Client: The target is a DUF6265 domain-containing protein from Janthinobacterium: MTLLANTFLAALLGLAATAAQAADKAQPAPATAPATAPATAPATVDKLAWLAGCWHVDGAEPGSGEQWSTAAGGTILGTSRTVKGGKTTAFEFVQIRITEPGQLAYIVQPSGKPPVVFNLLRQDQPNEFIFANLDNDFPSRIIYRHDSERILHASISGTLKGKLSTIDFPMTRARCDTTSSERSR

The starting minibinder is: LKNITRGVPPERMADAIPDPEEAVEFVEALMEEAGPDNPLMPTLRPVLADARRDLERARRRDRGEDPDR

Here is the predicted structure of the unmutated complex.
């Protein structure tokens, strides 16, 4: 038995508010650039709150992707999984947290292996997070770029054979109870 | 090949790469950096063969429609 009920509810508009004239006691707060960044500006996980939820790797088998917790205890927890040929062939556990004053870190722990630490670099773009480990030949960078609420472009890069190499993992937000990318509300 | 894939086996990394051209390029670069006497070569050779088969399958799907060449 199939029940199809598509109901579009158009939001009814409220009436336009009366335009108020500016009062002469207004206290403007100009949106100028910050004069200086604090030497120990709080490096919190809050700038990565958008990461929470599940992400499917575009073009990969169902189940390939990442799952991320909301922040708690100053930490975001995550997993990555690769599915190939119908089997999980790789997985990693990740922590994102403060490790030293002012230092946000991406700490990846492959199954049964010691953790590897990638430290956040200064950002040039507010939607791009570059975690680096200069003691690592490849990858030496893990990059998370938040293109929209539904689009994450992750990549890894480093030097192989004296050349900069980049490997891309474009991802779409998915429901955590599914194996494919689906729009979330 | 001292600090490559720190703690992640190379075959796990190659399996994760969704673009088949990038997967082949990664494994080829890794094998060239390692050199013929590296103990990883017996592991890397079948990984490269698998990646090349994936690329061939992708190219067959694109045969006849190749605006990027």
């Amino acid at each position: 038995m199939t029940l199809l009920a598509n109901t579009f509810l158009a939001a009814l508009l409220g009436l336009a508010a009366t335009a108020a004239q500016a009062a002469d006691k207004a206290q403007p707060a100009p949106a100028t650039a910050p004069a200086t960044a604090p030497a120990t500006a709080p490096a919190t996980v809050d700038k990565l709150a958008w990461l929470a939820g599940c992400w499917h790797v575009d073009g990969a088998e169902p189940g390939s992707g990442e799952q991320w917790s909301t922040a708690a205890g100053g930490t975001i927890l995550g997993t990555s999984r690769t599915v190939k040929g119908g089997k999980t062939t790789a997985f990693e556990f990740v922590q994102i947290r403060i490790t030293e004053p002012g230092q946000l870190a991406y700490i990846v722990q492959p199954s049964g292996k010691p953790p590897v630490v990638f430290n956040l670099l200064r950002q040039d773009q507010p939607n791009e997070f570059i975690f680096a480990n200069l003691d690592n030949d490849f990858p030496s960078r893990i990059i998370y770029r938040h293109d929209s609420e539904r689009i994450l472009h992750a990549s890894i890069s480093g030097t192989l054979k004296g050349k900069l190499s980049t490997i891309d993992f474009p991802m779409t937000r998915a429901r955590c109870d599914t194996t494919s990318s689906e729009r979330s509300r | 090949l001292k600090n490559i894939t720190r703690g992640v086996p190379p075959e796990r990394m190659a399996d994760a790469i969704p673009d088949p051209e990038e997967a082949v390029e990664f494994v080829e670069a890794l094998m060239e950096e390692a050199g013929p006497d590296n103990p990883l070569m017996p592991t890397l050779r079948p990984v490269l063969a698998d990646a090349r088969r994936d690329l061939e399958r992708a190219r067959r799907r694109d045969r006849g429609e190749d605006p990027d060449r």

Consultant: All structures and binding outcomes here are computed predictions, not laboratory measurements.

Client: Does the binder do worse with A29K than without it?

Consultant: Yes, it is predicted to bind worse. A29, in the binder's second helix, rests against target L160, and with lysine there no reliable bound arrangement emerges. A long, charged side chain probably fits poorly where a methyl group meets a leucine. The starting design remains the current lead.

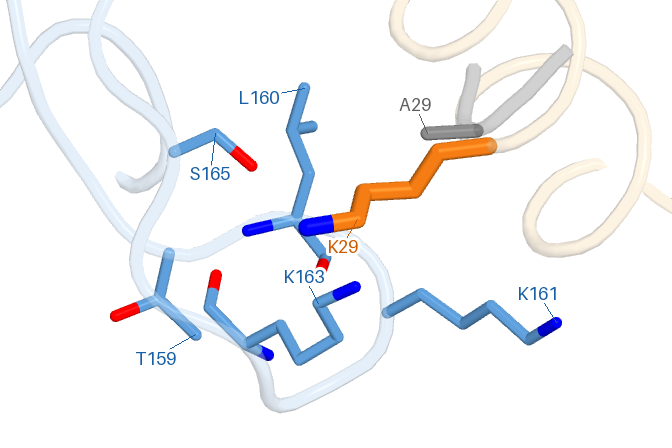
A29K overlaid on the earlier pose near target T159, L160 and K161, with the old side chain gray, the new one orange and target residues blue. The close-ups each come from a single predicted structure, whose polar contacts are dashed; some don't hold up in repeat predictions, and the text doesn't count them.

Client: What's the binding verdict on E33L?

Consultant: Unfavorable: weaker predicted binding. E33, a turn further along that helix, hydrogen-bonds to the backbone of target K161. Leucine's side chain cannot make that bond, which may be why the variant's placement becomes uncertain.

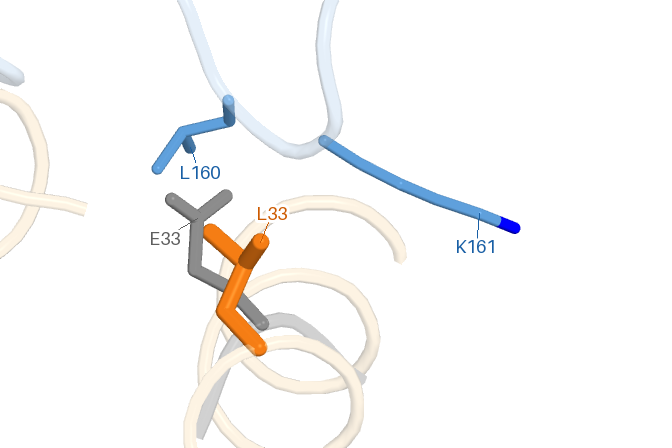
E33L overlaid on the earlier pose, beside target L160 and K161.

Client: Verdict on M13I?

Consultant: Detrimental, by prediction. M13, in the binder's first helix, lies against target F138, while the isoleucine design has no convincing fit. Both residues are hydrophobic, so shape is the likely issue: methionine is slender and flexible, whereas isoleucine branches near the backbone and has less reach.

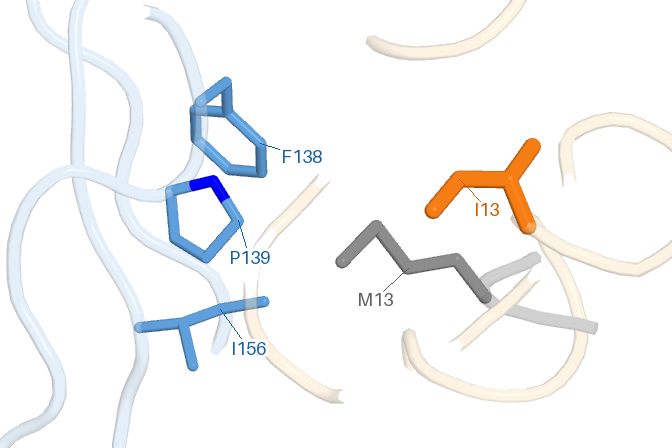
M13I overlaid on the earlier pose, with target F138, P139 and I156.

Client: Does E22F leave binding intact?

Consultant: No, it is expected to impair binding. E22, in the binder's second helix, hydrogen-bonds to the backbone of target D168, although it also sits near that residue's negative charge. Phenylalanine removes both the repulsion and the bonding group, and the complex becomes uncertain. The bond may be worth more than the repulsion costs, or the ring may not fit.

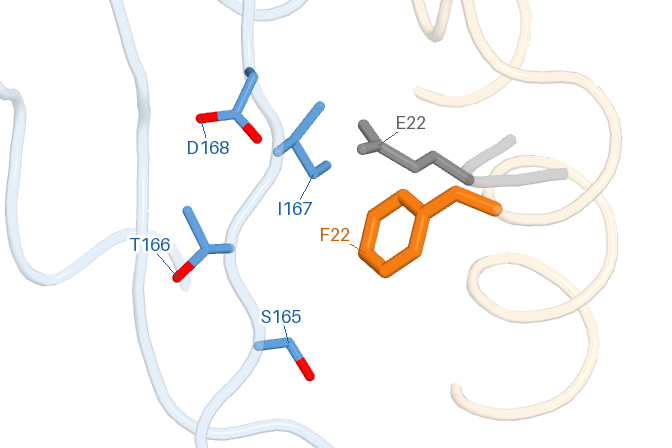
E22F beside target S165, T166, I167 and D168.

Client: What is the net effect of giving the current lead E22D?

Consultant: A net loss in predicted binding, with no dependable pose. Aspartate keeps the charge but is a carbon shorter. Taken with E22F, this suggests that the position needs a hydrogen-bond acceptor long enough to reach the backbone of target D168.

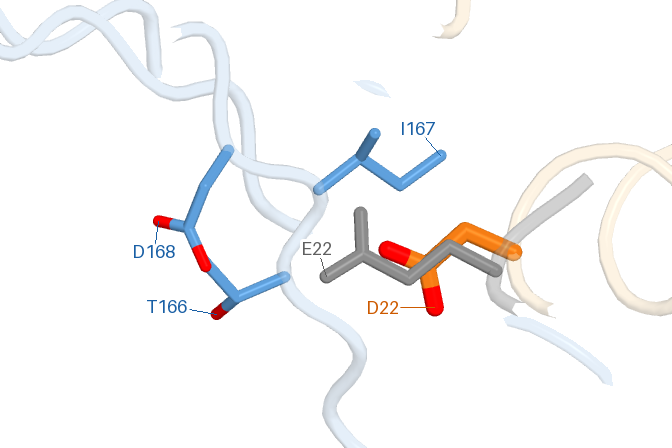
E22D beside target T166, I167 and D168.

Client: Is the F26P design a worse binder than the current lead?

Consultant: Yes, its modelled binding is worse. F26, in the binder's second helix, nestles against target F138, L160 and I167, a hydrophobic cluster well suited to an aromatic ring. The proline design cannot be placed reliably. It probably gives up that packing and may also distort the helix, since proline lacks a backbone NH.

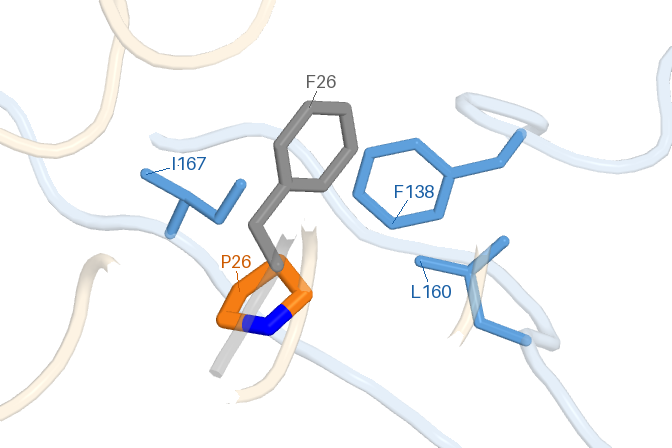
F26P overlaid on the earlier pose, with target F138, L160 and I167.

Client: What's the binding verdict on L1G?

Consultant: Favorable: much stronger predicted binding, and this becomes the current lead. Neither leucine nor glycine at the tip of the binder's opening loop keeps steady contact with the target, but the pose shifts. Binder N3 gains a backbone-to-backbone hydrogen bond with target F138, and binder R6 now bonds to target N136 through both backbone and side chain.

Meanwhile, binder V8 and A16 lose their packing against target P110 and T82 respectively, and binder D15 loses its hydrogen bond to target T89. The new loop bonds plausibly outweigh those losses, though the contacts don't explain why glycine prompts the shift.

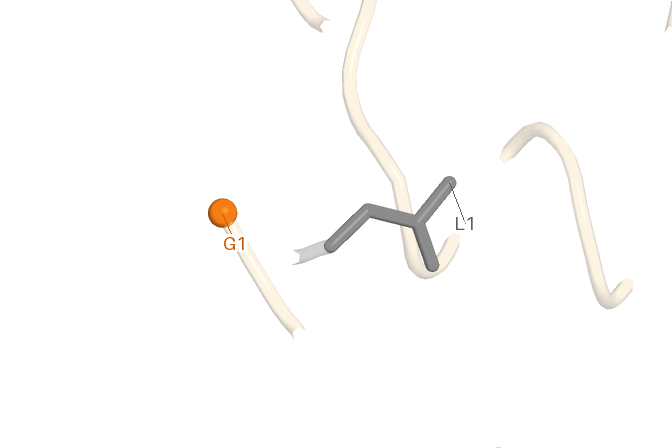
L1G, with no target residue close enough to be drawn.

Client: Verdict on R6G?

Consultant: Severely detrimental in the prediction. R6, in the binder's opening loop, leans on target V116 as well as bonding to target N136. With glycine, no trustworthy complex emerges. Removing the side chain sacrifices its packing and polar tip, and the added flexibility may unsettle the backbone bond too.

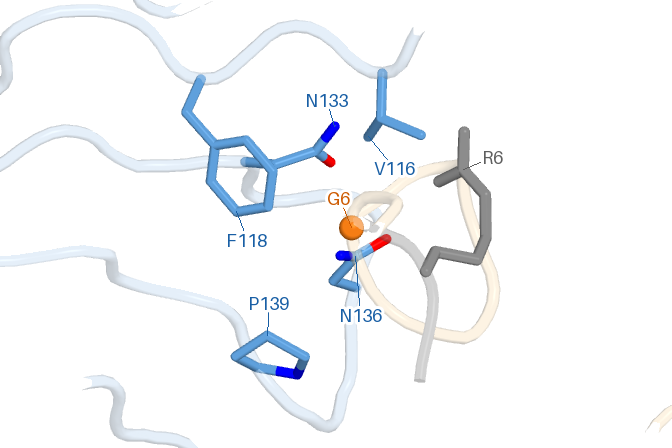
R6G overlaid on the earlier pose, near target V116, F118 and N136.

Client: Does V8S leave binding intact?

Consultant: No, it greatly impairs predicted binding. In the current lead, the binder's loop residue V8 sits against target P139 and I156. Serine leaves the pose unresolved, probably because a small polar side chain covers this greasy patch poorly and its hydroxyl is costly to bury.

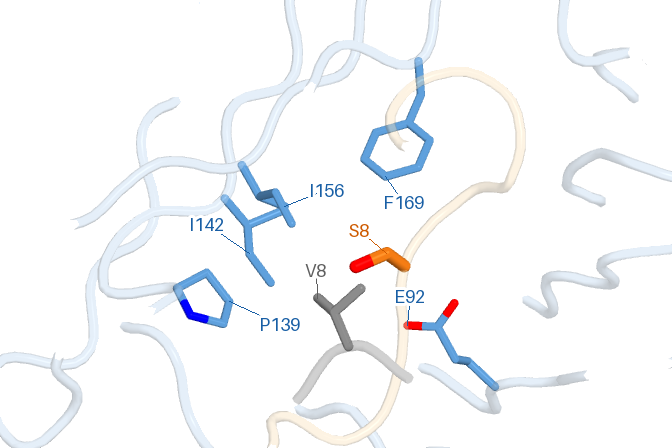
V8S overlaid on the earlier pose, near target P139, I142 and I156.

Client: What is the net effect of adding D15A?

Consultant: A net gain in predicted binding. D15, in the binder's first helix, presses against target T82, whereas alanine only grazes it. No new contact explains the gain. Having lost its bond to target T89 in the shifted pose, aspartate may be shedding water for little return, and alanine also favors a helix. The current lead now carries L1G and D15A.

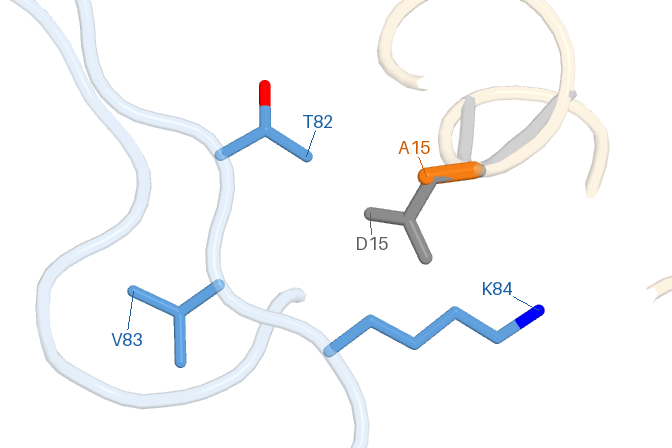
D15A beside target T82, V83 and K84.

Client: Does D54L make a worse binder than the current lead?

Consultant: Yes, it is predicted to bind worse. D54, in the binder's third helix, forms a salt bridge with target K84, which leucine hardly reaches. Binder D50 loses its bridge to that lysine as well.

The binder's opening loop also adjusts: K2 trades packing for a backbone hydrogen bond to target D137, N3 and I4 gain packing against target N136 and F138 respectively, and N3 loses its backbone bond with F138. The lost charge pairing is the likeliest cause, though the loop changes may contribute.

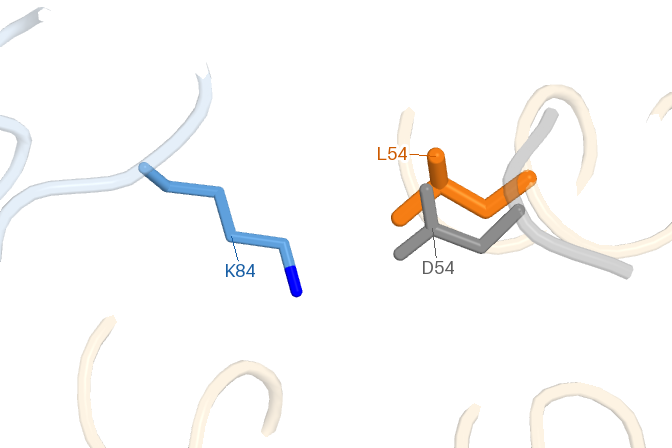
D54L beside target K84.

Client: What's the binding verdict on I4E?

Consultant: Unfavorable: weaker computed binding. The binder's loop residue I4 only brushes target D137, F138 and L160, and glutamate just skims F138. However, binder K2 loses its packing against target D137, and binder N3 loses hydrogen bonds to the backbones of target D135 and D137. Binder E33 gains packing against target K161, apparently too little to compensate. A negative charge near the target's aspartates may push the loop out of position.

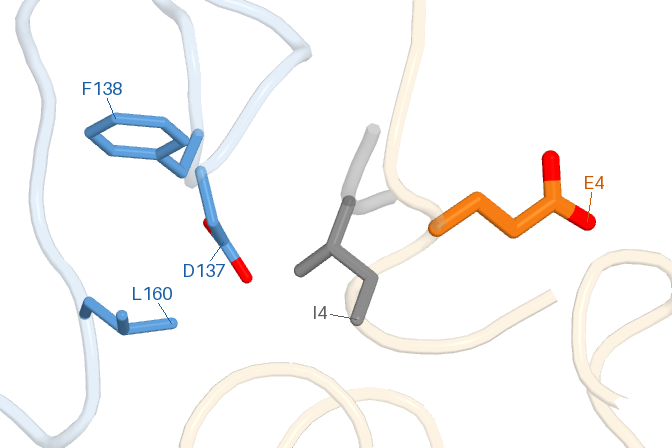
I4E beside target D137, F138 and L160.

Client: Verdict on G7K?

Consultant: Predicted to be highly detrimental. G7, in the same binder loop, lightly touches target E92, V108, P110, V116 and F118. Lysine could in principle pair with E92, yet the design finds no credible placement. This mostly hydrophobic spot may lack room for it, or the loop may need a backbone shape that favors glycine.

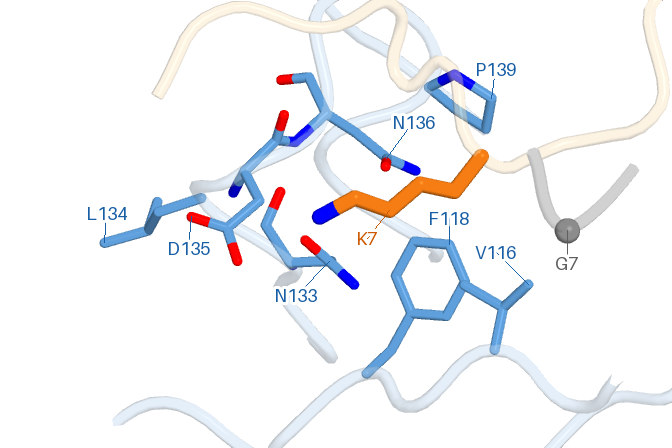
G7K overlaid on the earlier pose, near target V116, F118, N133 and N136.

Client: Does F26Y leave binding intact?

Consultant: No, predicted binding falls sharply. Tyrosine adds only a hydroxyl to the binder ring that meets target F138, L160 and I167, but the bound arrangement becomes doubtful. That group may be crowded or buried without a partner. Together with F26P, this points to a snug site that prefers a nonpolar ring.

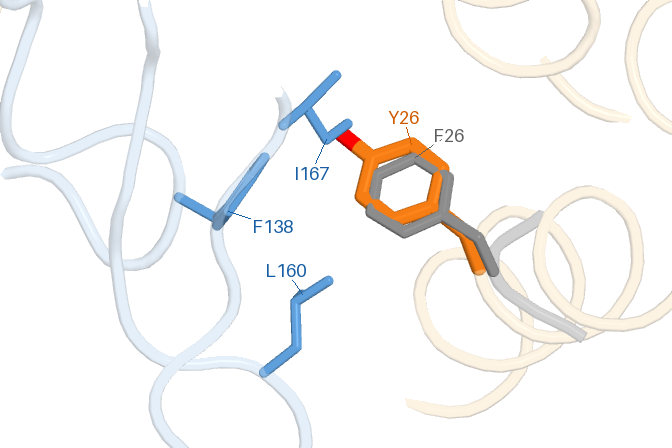
F26Y overlaid on the earlier pose, with target F138, L160 and I167.

Client: What is the net effect of E32D on the current lead?

Consultant: No real change in predicted binding. At this position in the binder's second helix, either acid lies against target K161 and forms a salt bridge with it, perhaps because the flexible lysine accommodates the shorter side chain. Binder K2 loses its packing against target D137 at no evident cost. The mutation is not carried forward.

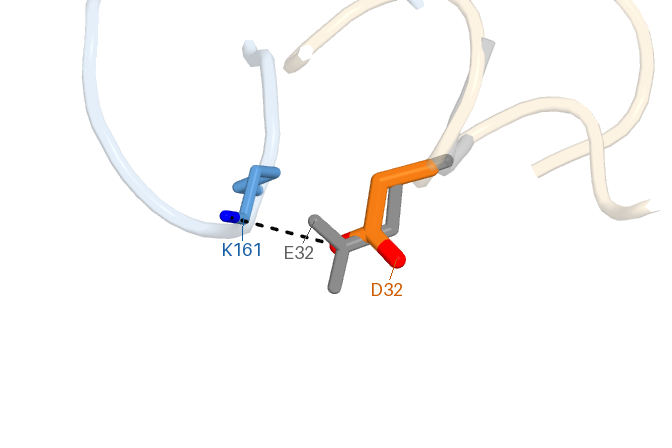
E32D beside target K161.

Client: Is the binder worse after K2V than the current lead is?

Consultant: Yes, it is predicted to bind far worse. K2, in the binder's opening loop, rests against target D137, and with valine the binder has no well-defined position. Lysine's charge may complement this acidic stretch, or branched valine may alter the loop's shape. The packing alone doesn't explain the drop, since E32D loses it harmlessly.

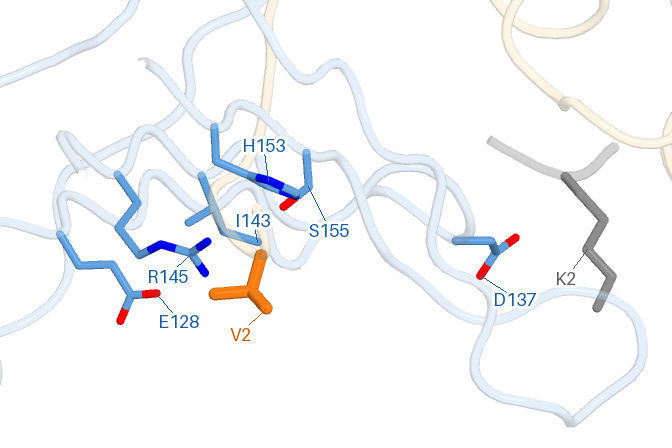
K2V overlaid on the earlier pose, with target residues including E128, D137 and R145.

Client: Which design is best overall?

Consultant: The one carrying L1G and D15A, which has a confidently modelled interface and is predicted to bind far better than the start: GKNITRGVPPERMAAAIPDPEEAVEFVEALMEEAGPDNPLMPTLRPVLADARRDLERARRRDRGEDPDR

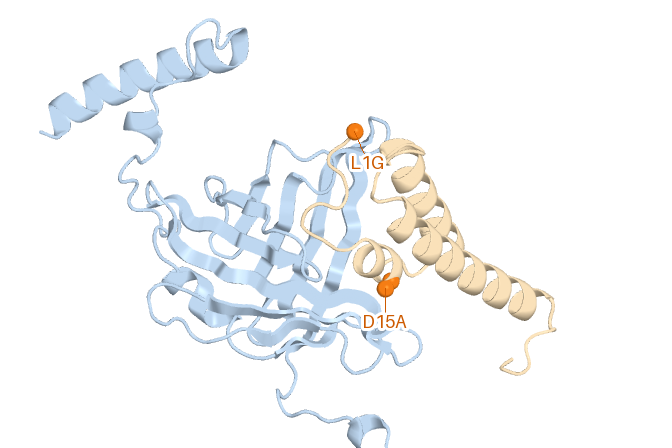
The final complex, with the target pale blue, the binder pale orange and side chains that differ from the start as orange spheres.

Client: What does this target want from a binder?

Consultant: The predictions favor an opening loop that hydrogen-bonds along target D135 to F138, through binder N3, T5 and R6. In that loop they prefer glycine at 1 and 7, lysine at 2, isoleucine over an acid at 4, and arginine at 6.

They also favor well-fitted nonpolar side chains against target F138, P139, I156, L160 and I167: valine at binder position 8, methionine at 13 and phenylalanine at 26. Alanine is preferred at 15 and 29.

Around that core, they favor acids at binder 50 and 54 for target K84, either acid at 32 for target K161, and glutamate at 33 for that lysine's backbone. Glutamate is also preferred at binder 22, though that evidence comes from the starting pose.

The changes they disfavor are hydroxyls in the hydrophobic core, branching at 13, proline at 26, lysine in place of small interface residues, and hydrophobic replacements for acids that make polar bonds.